The binder covers a patch of adenylate kinase from Actinomycetes where helices and loops flank short stretches of strand, mixing nonpolar side chains with polar and charged ones.

Target sequence: MIYLIGGPPRVGKSTLAWMLLDRAGLPGCPTDALVSMLQRAAPEHGVRHGTHPDKAVPAQPFLIEFIRASAEALDDSDPEDGYVIEGDIVTPAAATAAAGLGLPLASVFLGNAKLTPEHLRTAPDWLEGADDTTYREIATWVRDQSTALREACAVSGHVYIELGTGDTQGLERAYSTLVEWT

Starting minibinder, 70 residues: SKEEAEKEIGALFEAAEMNMKAAKKGGKNAEKFKEFAEIYLNFVIKIAEKYGDEESLKRAKEMLKELEKI

Co-folded model of the target and the binder:
């Protein structure tokens, strides 16, 4: 099964992916690695890192191919085989398109519509050393994308989970949603 | 730019680490996960060489040696 985890940055996607690896032995790939390779190898396609609203659109054909190739690499004789694909280019539209190809998918979409700059400062990660304006801009971006994602999931029938900072119960629900998908 | 290269390298290292950990657990797909990790690490080397990032270059080469032992 291919396990899809979508959502804006800093909402717990990577944490959930590592939980799936550590607990269920499911390998995965952050789609930021795919973006890095495309940005370097084929920049003419416009796939690049950033918080741009059009990031996912040029990436979608490559993401669908990556999902399909990953599914083909799984051993169809072992129903416990799986691969995790997580990132902000994993959209409800991409999950719907991949499901339309008949691929065995489980998906969850994470957001934090209440994320604050203070929450980002407790674990700066790639924001280390950024100014206050950058922290506010990223927090606003994540909140706006989370709100839009929640509505897109409601319309399309995809699972959205609101994860507040440090929300371990929400992470457990997201984990159970994926591993119990059947 | 150098900042973009650092973000690109970070994402590729994370992908490599996830696939190496899965390969170390063994199983029938271990060789495929080694291949994925190798692809990501070779991309790190290419970027690190272009931007003179000696620390990332050394780390990627060390991880490739570790990968061969799996």
């Amino acid at each position: 099964m291919i396990y899809l985890i979508g959502g804006p940055p800093r909402v717990g996607k990577s944490t959930l992916a590592w939980m799936l690896l550590d607990r269920a032995g499911l390998p995965g790939c952050p789609t930021d690695a795919l973006v890095s390779m495309l940005q370097r190898a084929a920049p003419e396609h416009g796939v690049r890192h950033g918080t741009h609203p059009d990031k996912a659109v040029p990436a979608q054909p490559f993401l669908i191919e990556f999902i399909r190739a990953s599914a083909e690499a799984l051993d169809d004789s072992d129903p416990e085989d799986g691969y995790v694909i997580e990132g902000d280019i994993v959209t409800p539209a991409a999950a719907t398109a991949a499901a339309g190809l008949g691929l065995p998918l489980a998906s969850v979409f994470l957001g934090n519509a209440k994320l604050t700059p203070e929450h980002l400062r407790t674990a700066p990660d790639w924001l280390e050393g950024a100014d206050d304006t950058t922290y506010r801009e990223i927090a606003t971006w994540v909140r706006d994308q989370s709100t839009a994602l929640r509505e897109a999931c409601a319309v399309s029938g995809h699972v959205y989970i609101e994860l507040g900072t440090g929300d371990t119960q929400g992470l457990e629900r997201a984990y159970s949603t994926l591993v119990e998908w059947t | 730019s150098k900042e973009e290269a650092e973000k690109e390298i970070g994402a590729l290292f994370e992908a490599a680490e996830m696939n190496m950990k899965a390969a170390k657990k063994g199983g029938k797909n271990a060789e495929k996960f080694k291949e994925f990790a190798e692809i990501y690490l070779n991309f790190v080397i290419k970027i690190a060489e272009k931007y003179g990032d000696e620390e990332s270059l050394k780390r990627a080469k060390e991880m490739l040696k570790e990968l061969e032992k799996i």

The binder's first helix runs from target His49 and Arg40, past Pro30, to Trp18 and Leu21. Its second helix returns over target Tyr83 and Met37. Every structure and outcome here reflects a computed prediction, not a laboratory measurement. A script chooses the swaps, and each variant is compared with the parent sequence, meaning the best binder design so far. Swaps are carried forward only where stated.

## Variant 1: E8A+Y40A+Y51F

Binder Glu8, in helix 1, bonds to target Ser36, Gln39 and Arg40. In helix 2, Tyr40 touches target Cys29 and Met37, and Tyr51 hydrogen-bonds to target Arg40. Versus the parent sequence, the variant is predicted to bind about equally well. Little survives of these contacts beyond Ala8's backbone bond, but binder Phe36 gains target Cys29 and Met37, so losses and gains may cancel.

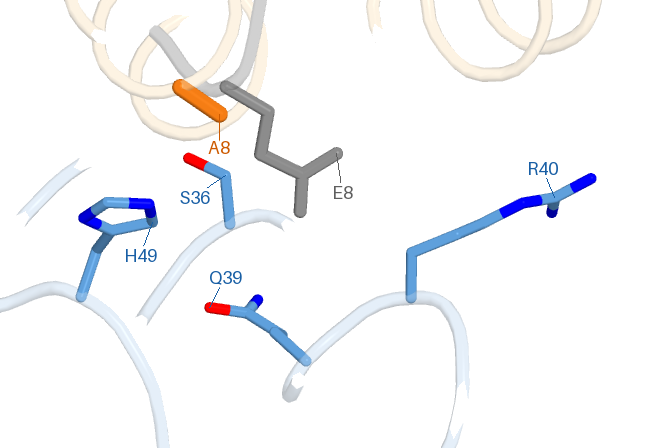
E8A is shown with the old side chain gray, the new one orange, and target Ser36, Gln39, Arg40 and His49 blue. The close-ups each come from a single predicted structure, whose polar contacts are dashed; a bond that most other predictions lack is treated as absent in the text.

## Variant 2: E14L

Binder Glu14, in helix 1, hydrogen-bonds to target Ser14 and Trp18 and touches Pro30, near the like-charged Glu86. The predicted effect of E14L on binding is detrimental. The binder can no longer be placed reliably, suggesting that the hydrogen bonds outweigh any repulsion.

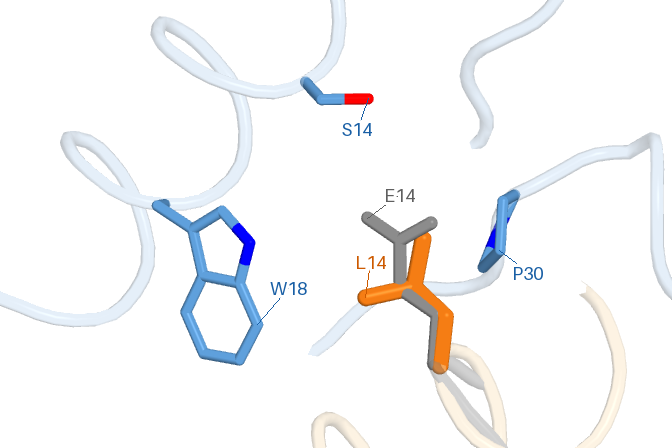
E14L is shown with target Ser14, Trp18 and Pro30.

## Variant 3: Y40L

Binder Tyr40 lies against target Cys29 and Met37. With Y40L, predicted affinity increases greatly, and the swap is kept. Leu40 still touches target Met37, while binder Phe36 gains target Cys29 and Phe66. A smaller, wholly nonpolar side chain probably lets its neighbors settle onto this hydrophobic patch.

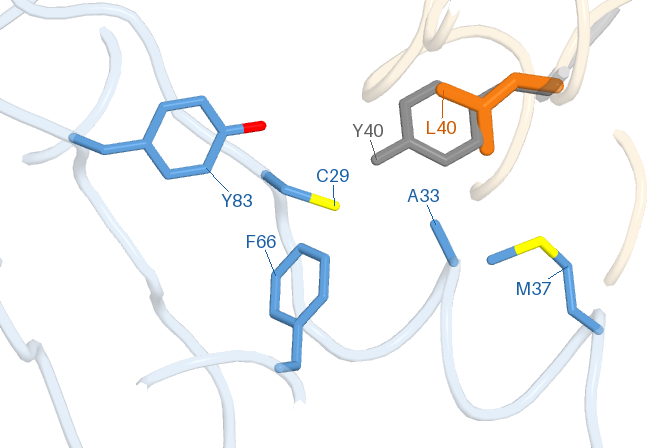
Y40L is shown with target Cys29, Met37, Phe66 and Tyr83.

## Variant 4: E17L+N29E

Binder Glu17, in helix 1, grazes target Trp18, and Asn29, in helix 2, hydrogen-bonds to target Asp81. With both swaps, the binder is expected to bind less tightly. Leu17 remains marginal, while Glu29 puts a negative charge beside target Asp81, a plausible though unisolated cause.

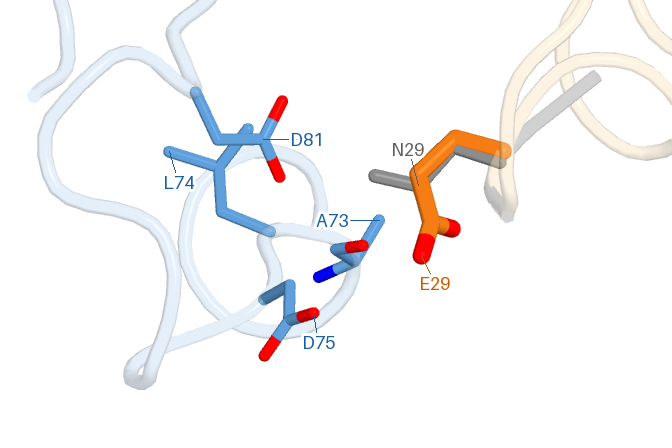
N29E is shown with target Ala73, Leu74, Asp75 and Asp81.

## Variant 5: E8L

Binder Glu8 hydrogen-bonds to target Ser36 and Gln39 and forms a salt bridge with Arg40. If E8L is introduced, the prediction is severe impairment. No dependable binding geometry emerges. Since alanine is tolerated in variant 1, albeit with other swaps, nonpolar bulk at this polar site may matter beyond the lost charge.

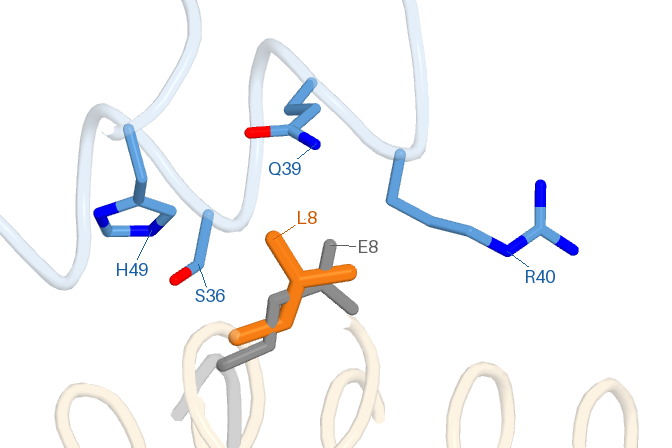
E8L is shown with target Ser36, Gln39 and Arg40.

## Variant 6: E8D+A15L+K24E

In helix 1, Glu8 pairs with target Arg40, Ala15 rests on target Pro30, and Lys24 has no stable partner. Versus the parent sequence, the variant is predicted to bind far worse. Its placement is uncertain. Leucine may crowd target Pro30, but that swap is not tested alone.

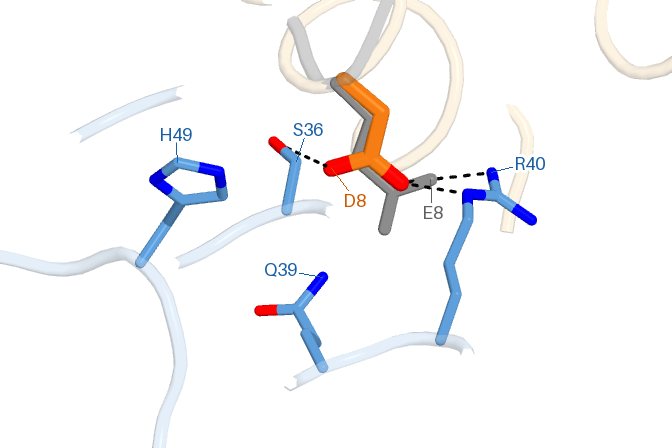
E8D is shown with target Ser36, Gln39 and Arg40.

## Variant 7: K25F+G27T

Binder Lys25, late in helix 1, brushes target Leu21 and Gly25, while the binder's loop residue Gly27 makes no lasting contact. The computed effect on binding is favorable, and both swaps are kept. Phe25 sits firmly on the same target residues, and Thr27 stays clear. Added nonpolar contact may explain the gain, though the altered loop could contribute.

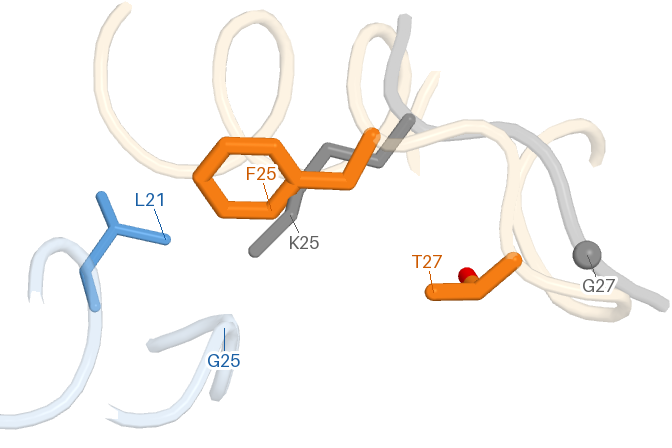
K25F+G27T is shown with target Leu21 and Gly25.

## Variant 8: I39F

Binder Ile39, in helix 2, has no consistent contact with the target. After I39F, affinity is predicted to increase, and the swap is carried forward. Phe39 reaches target Met37, probably because its longer side chain spans a gap that isoleucine cannot.

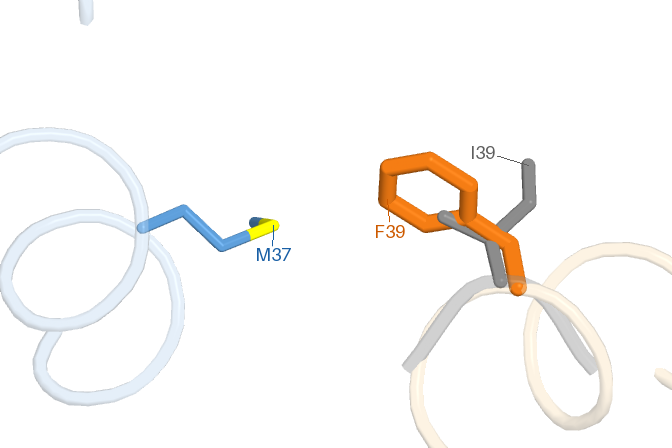
I39F is shown with target Met37.

## Variant 9: F33M+F36M

In helix 2, Phe33 contacts target Pro27 and Tyr83, and Phe36 contacts target Cys29 and Phe66. With two methionines, the binder is expected to bind much less tightly. Met33 only skims target Pro27, and Met36 has no steady partner. Flexible chains apparently cannot replace the broad rings, though either swap could dominate.

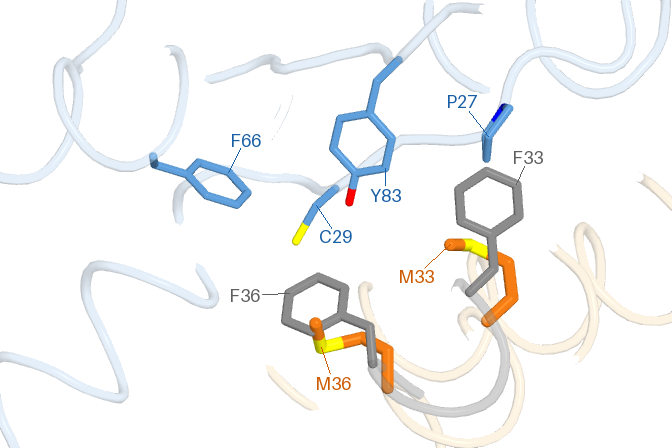
F33M+F36M is shown with target Pro27, Cys29, Phe66 and Tyr83.

## Variant 10: L12Y+N19R+F25N

Along helix 1, Leu12 touches target Ala33, Ser36 and Met37, Asn19 hydrogen-bonds to target Tyr83 and the Gly28 backbone, and Phe25 covers target Leu21 and Gly25. If all three are swapped, the prediction is major impairment. No reliable complex results. Crowding, broken hydrogen bonds and lost nonpolar contact could each contribute.

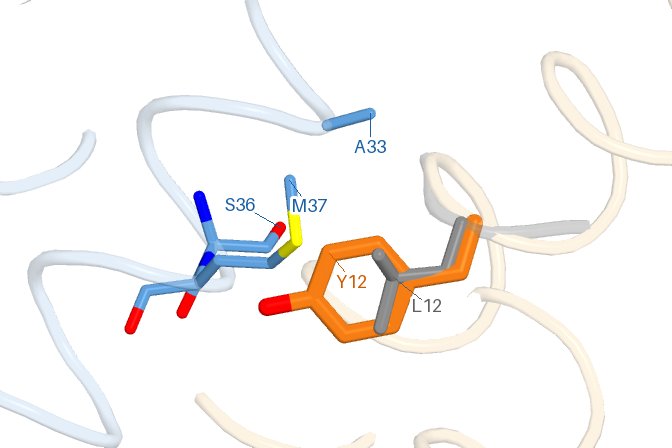
L12Y is overlaid on the parent's pose with target Ala33, Ser36 and Met37.

## Variant 11: A22P+K50R

Binder Ala22, in helix 1, touches target Pro27, and Lys50, in helix 2, lies near the like-charged target Arg40. Versus the parent sequence, the variant is predicted to bind about as well. Pro22 adds target Leu21 while binder Phe25 loses its packing, possibly an even trade. Arg50 preserves the charge mismatch.

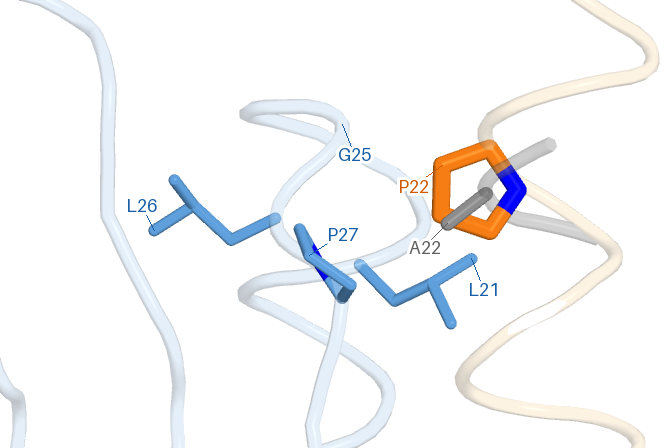
A22P is shown with target Leu21, Gly25, Leu26 and Pro27.

## Variant 12: E8F+L12Y+M18D

In helix 1, Glu8 pairs with target Arg40, Leu12 meets target Met37, and Met18 nestles among target Ala17, Trp18, Leu21 and Gly28. The modelled effect on binding is strongly detrimental. The binder's position is unresolved. A ring at a polar site, added bulk and a charge on nonpolar surface are all plausible causes.

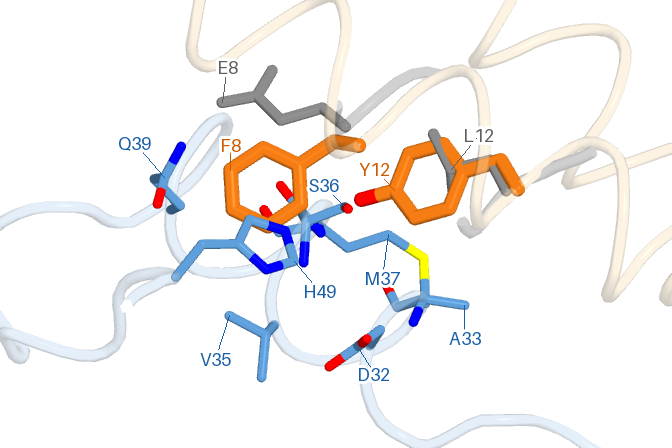
E8F+L12Y is overlaid on the parent's pose with target Ala33, Ser36, Met37 and Gln39.

## Variant 13: L40Y

Binder Leu40 rests on target Met37. On reversion to tyrosine, predicted affinity decreases sharply. Tyr40 makes only glancing contacts, and binder Asn19 and Phe33 lose interactions with target Tyr83. As variant 3 suggests, tyrosine here seems to disturb the surrounding fit.

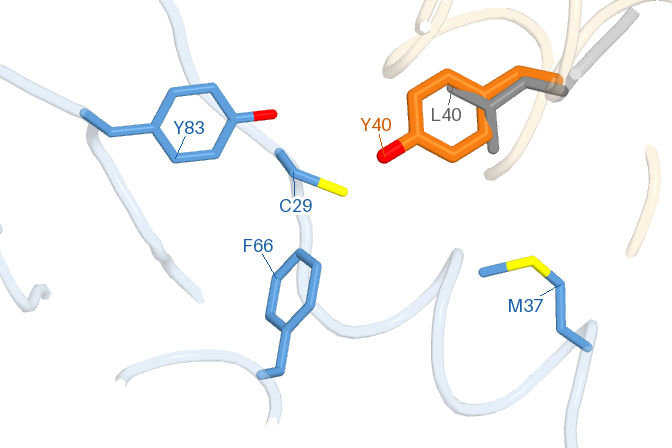
L40Y is shown with target Cys29, Met37, Phe66 and Tyr83.

## Variant 14: E8D

Binder Glu8 engages target Ser36, Gln39 and Arg40. With E8D alone, the binder is expected to bind about as tightly. Asp8 retains the salt bridge and hydrogen-bonds to target Ser36 and His49, although binder Tyr51 loses target Arg40. Either acid seems adequate, which points toward the other swaps in variant 6.

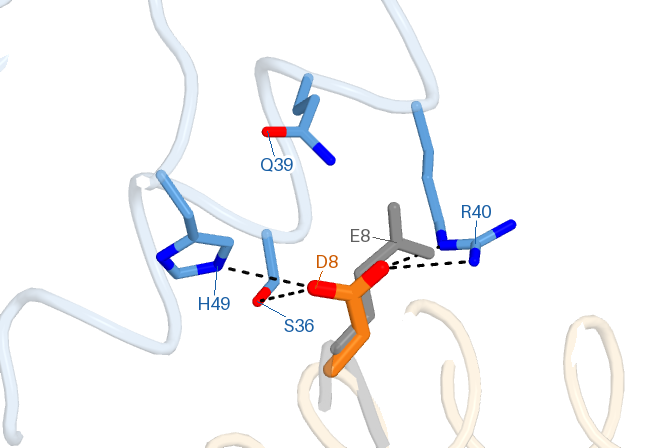
E8D is shown with target Ser36, Arg40 and His49.

## Variant 15: E8D+A22G+F33Y

Binder Glu8 pairs with target Arg40, while binder Ala22 and Phe33 both touch target Pro27, the latter also reaching target Tyr83. If these swaps are introduced, the prediction is improvement, and all three are kept. Asp8 behaves as in variant 14, Gly22 makes looser contact, and Tyr33 keeps both partners. Binder Glu14 and Lys21 gain packing against target Trp18, but the contacts do not reveal which swap helps.

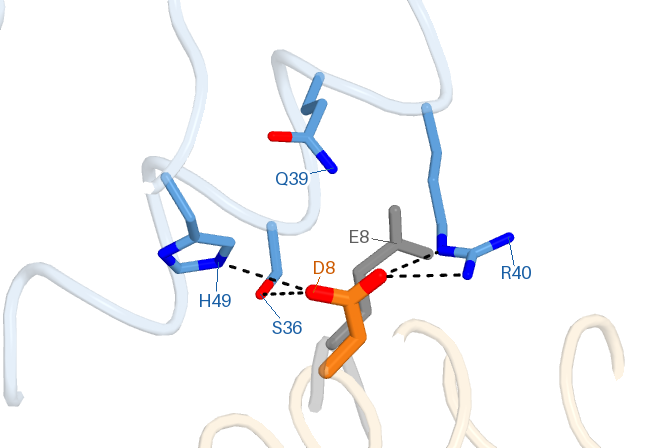
E8D is shown with target Ser36, Gln39, Arg40 and His49.

## Variant 16: D8E+F25K+Y33F

Binder Asp8 bonds to target Ser36, Arg40 and His49, Phe25 covers target Leu21 and Gly25, and Tyr33 meets target Pro27 and Tyr83. Versus the parent sequence, this triple reversion is predicted to bind worse. Glu8 trades target His49 for Gln39, and the other two positions keep their partners, so the contacts offer no clear explanation.

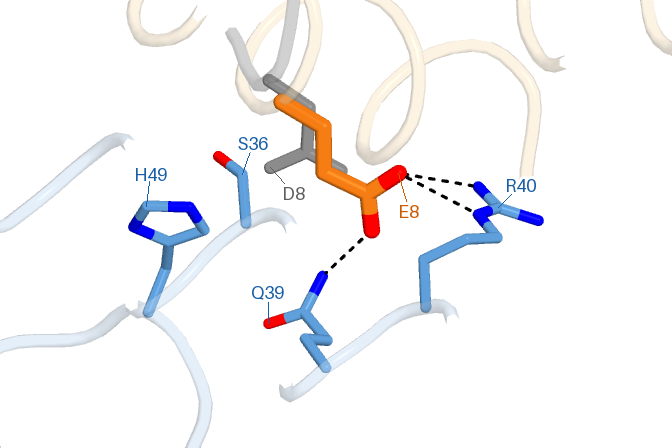
D8E is shown with target Ser36, Gln39, Arg40 and His49.

## Variant 17: K28Y

Lys28, in the binder's loop, forms a salt bridge with target Asp75. After K28Y, predicted affinity stays roughly level. Tyr28 lies against target Leu74 and Asp75, so packing may compensate for the lost charge pair.

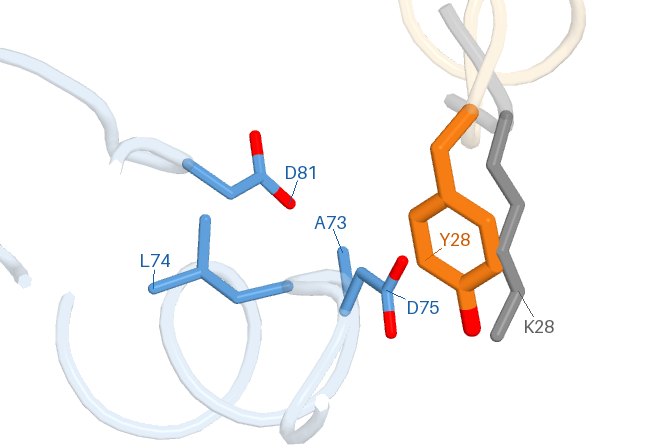
K28Y is shown with target Leu74 and Asp75.

## Variant 18: L12M

Binder Leu12 touches target Ala33 and Met37. With L12M, the binder is expected to bind about as tightly. Met12 keeps target Met37 and exchanges Ala33 for Ser36, suggesting that a similarly sized nonpolar chain serves equally well.

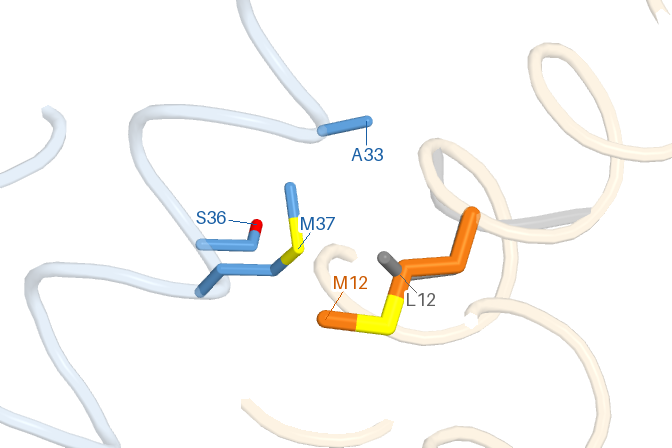
L12M is shown with target Ala33, Ser36 and Met37.

## The resulting design

The best design overall is variant 15, which carries E8D+A22G+K25F+G27T+F33Y+I39F+Y40L. It is predicted to bind far better than the start, with a confidently modelled interface.

Final sequence: SKEEAEKDIGALFEAAEMNMKGAKFGTKNAEKYKEFAEFLLNFVIKIAEKYGDEESLKRAKEMLKELEKI

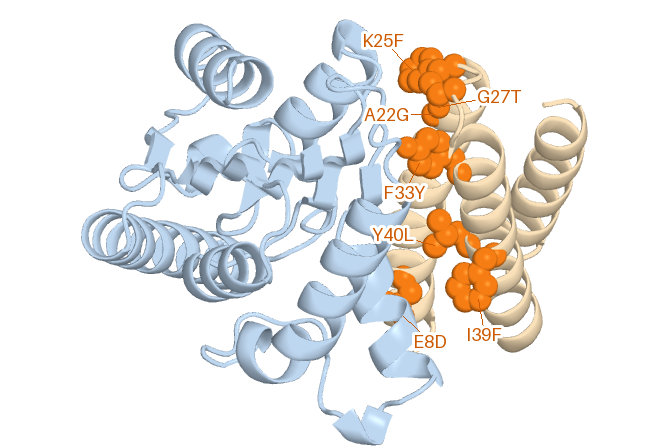
The final complex is shown with the target pale blue, the binder pale orange, and side chains that differ from the start as orange spheres.

The predictions favor a largely nonpolar face on binder helix 2. Aromatic rings at positions 33 and 36 cover target Pro27, Tyr83, Cys29 and Phe66, while binder Phe39 and Leu40, each supported by a single swap, meet target Met37. On helix 1, position 12 accepts leucine or methionine. Binder Ala15, Met18 and Phe25 extend the nonpolar contact, though the evidence for them comes from combined swaps.

Around this core, the predictions favor matched polar groups: an acid at binder position 8 for target Arg40, and binder Glu14 for target Ser14 and Trp18. Less certainly, they favor hydrogen-bonding asparagines at binder positions 19 and 29. They disfavor tyrosine at 40, leucine at 8 or 14, and methionines replacing both rings at 33 and 36. The combined swaps also caution against extra bulk at 12, 15 or 19 and negative charge at 18 or 29.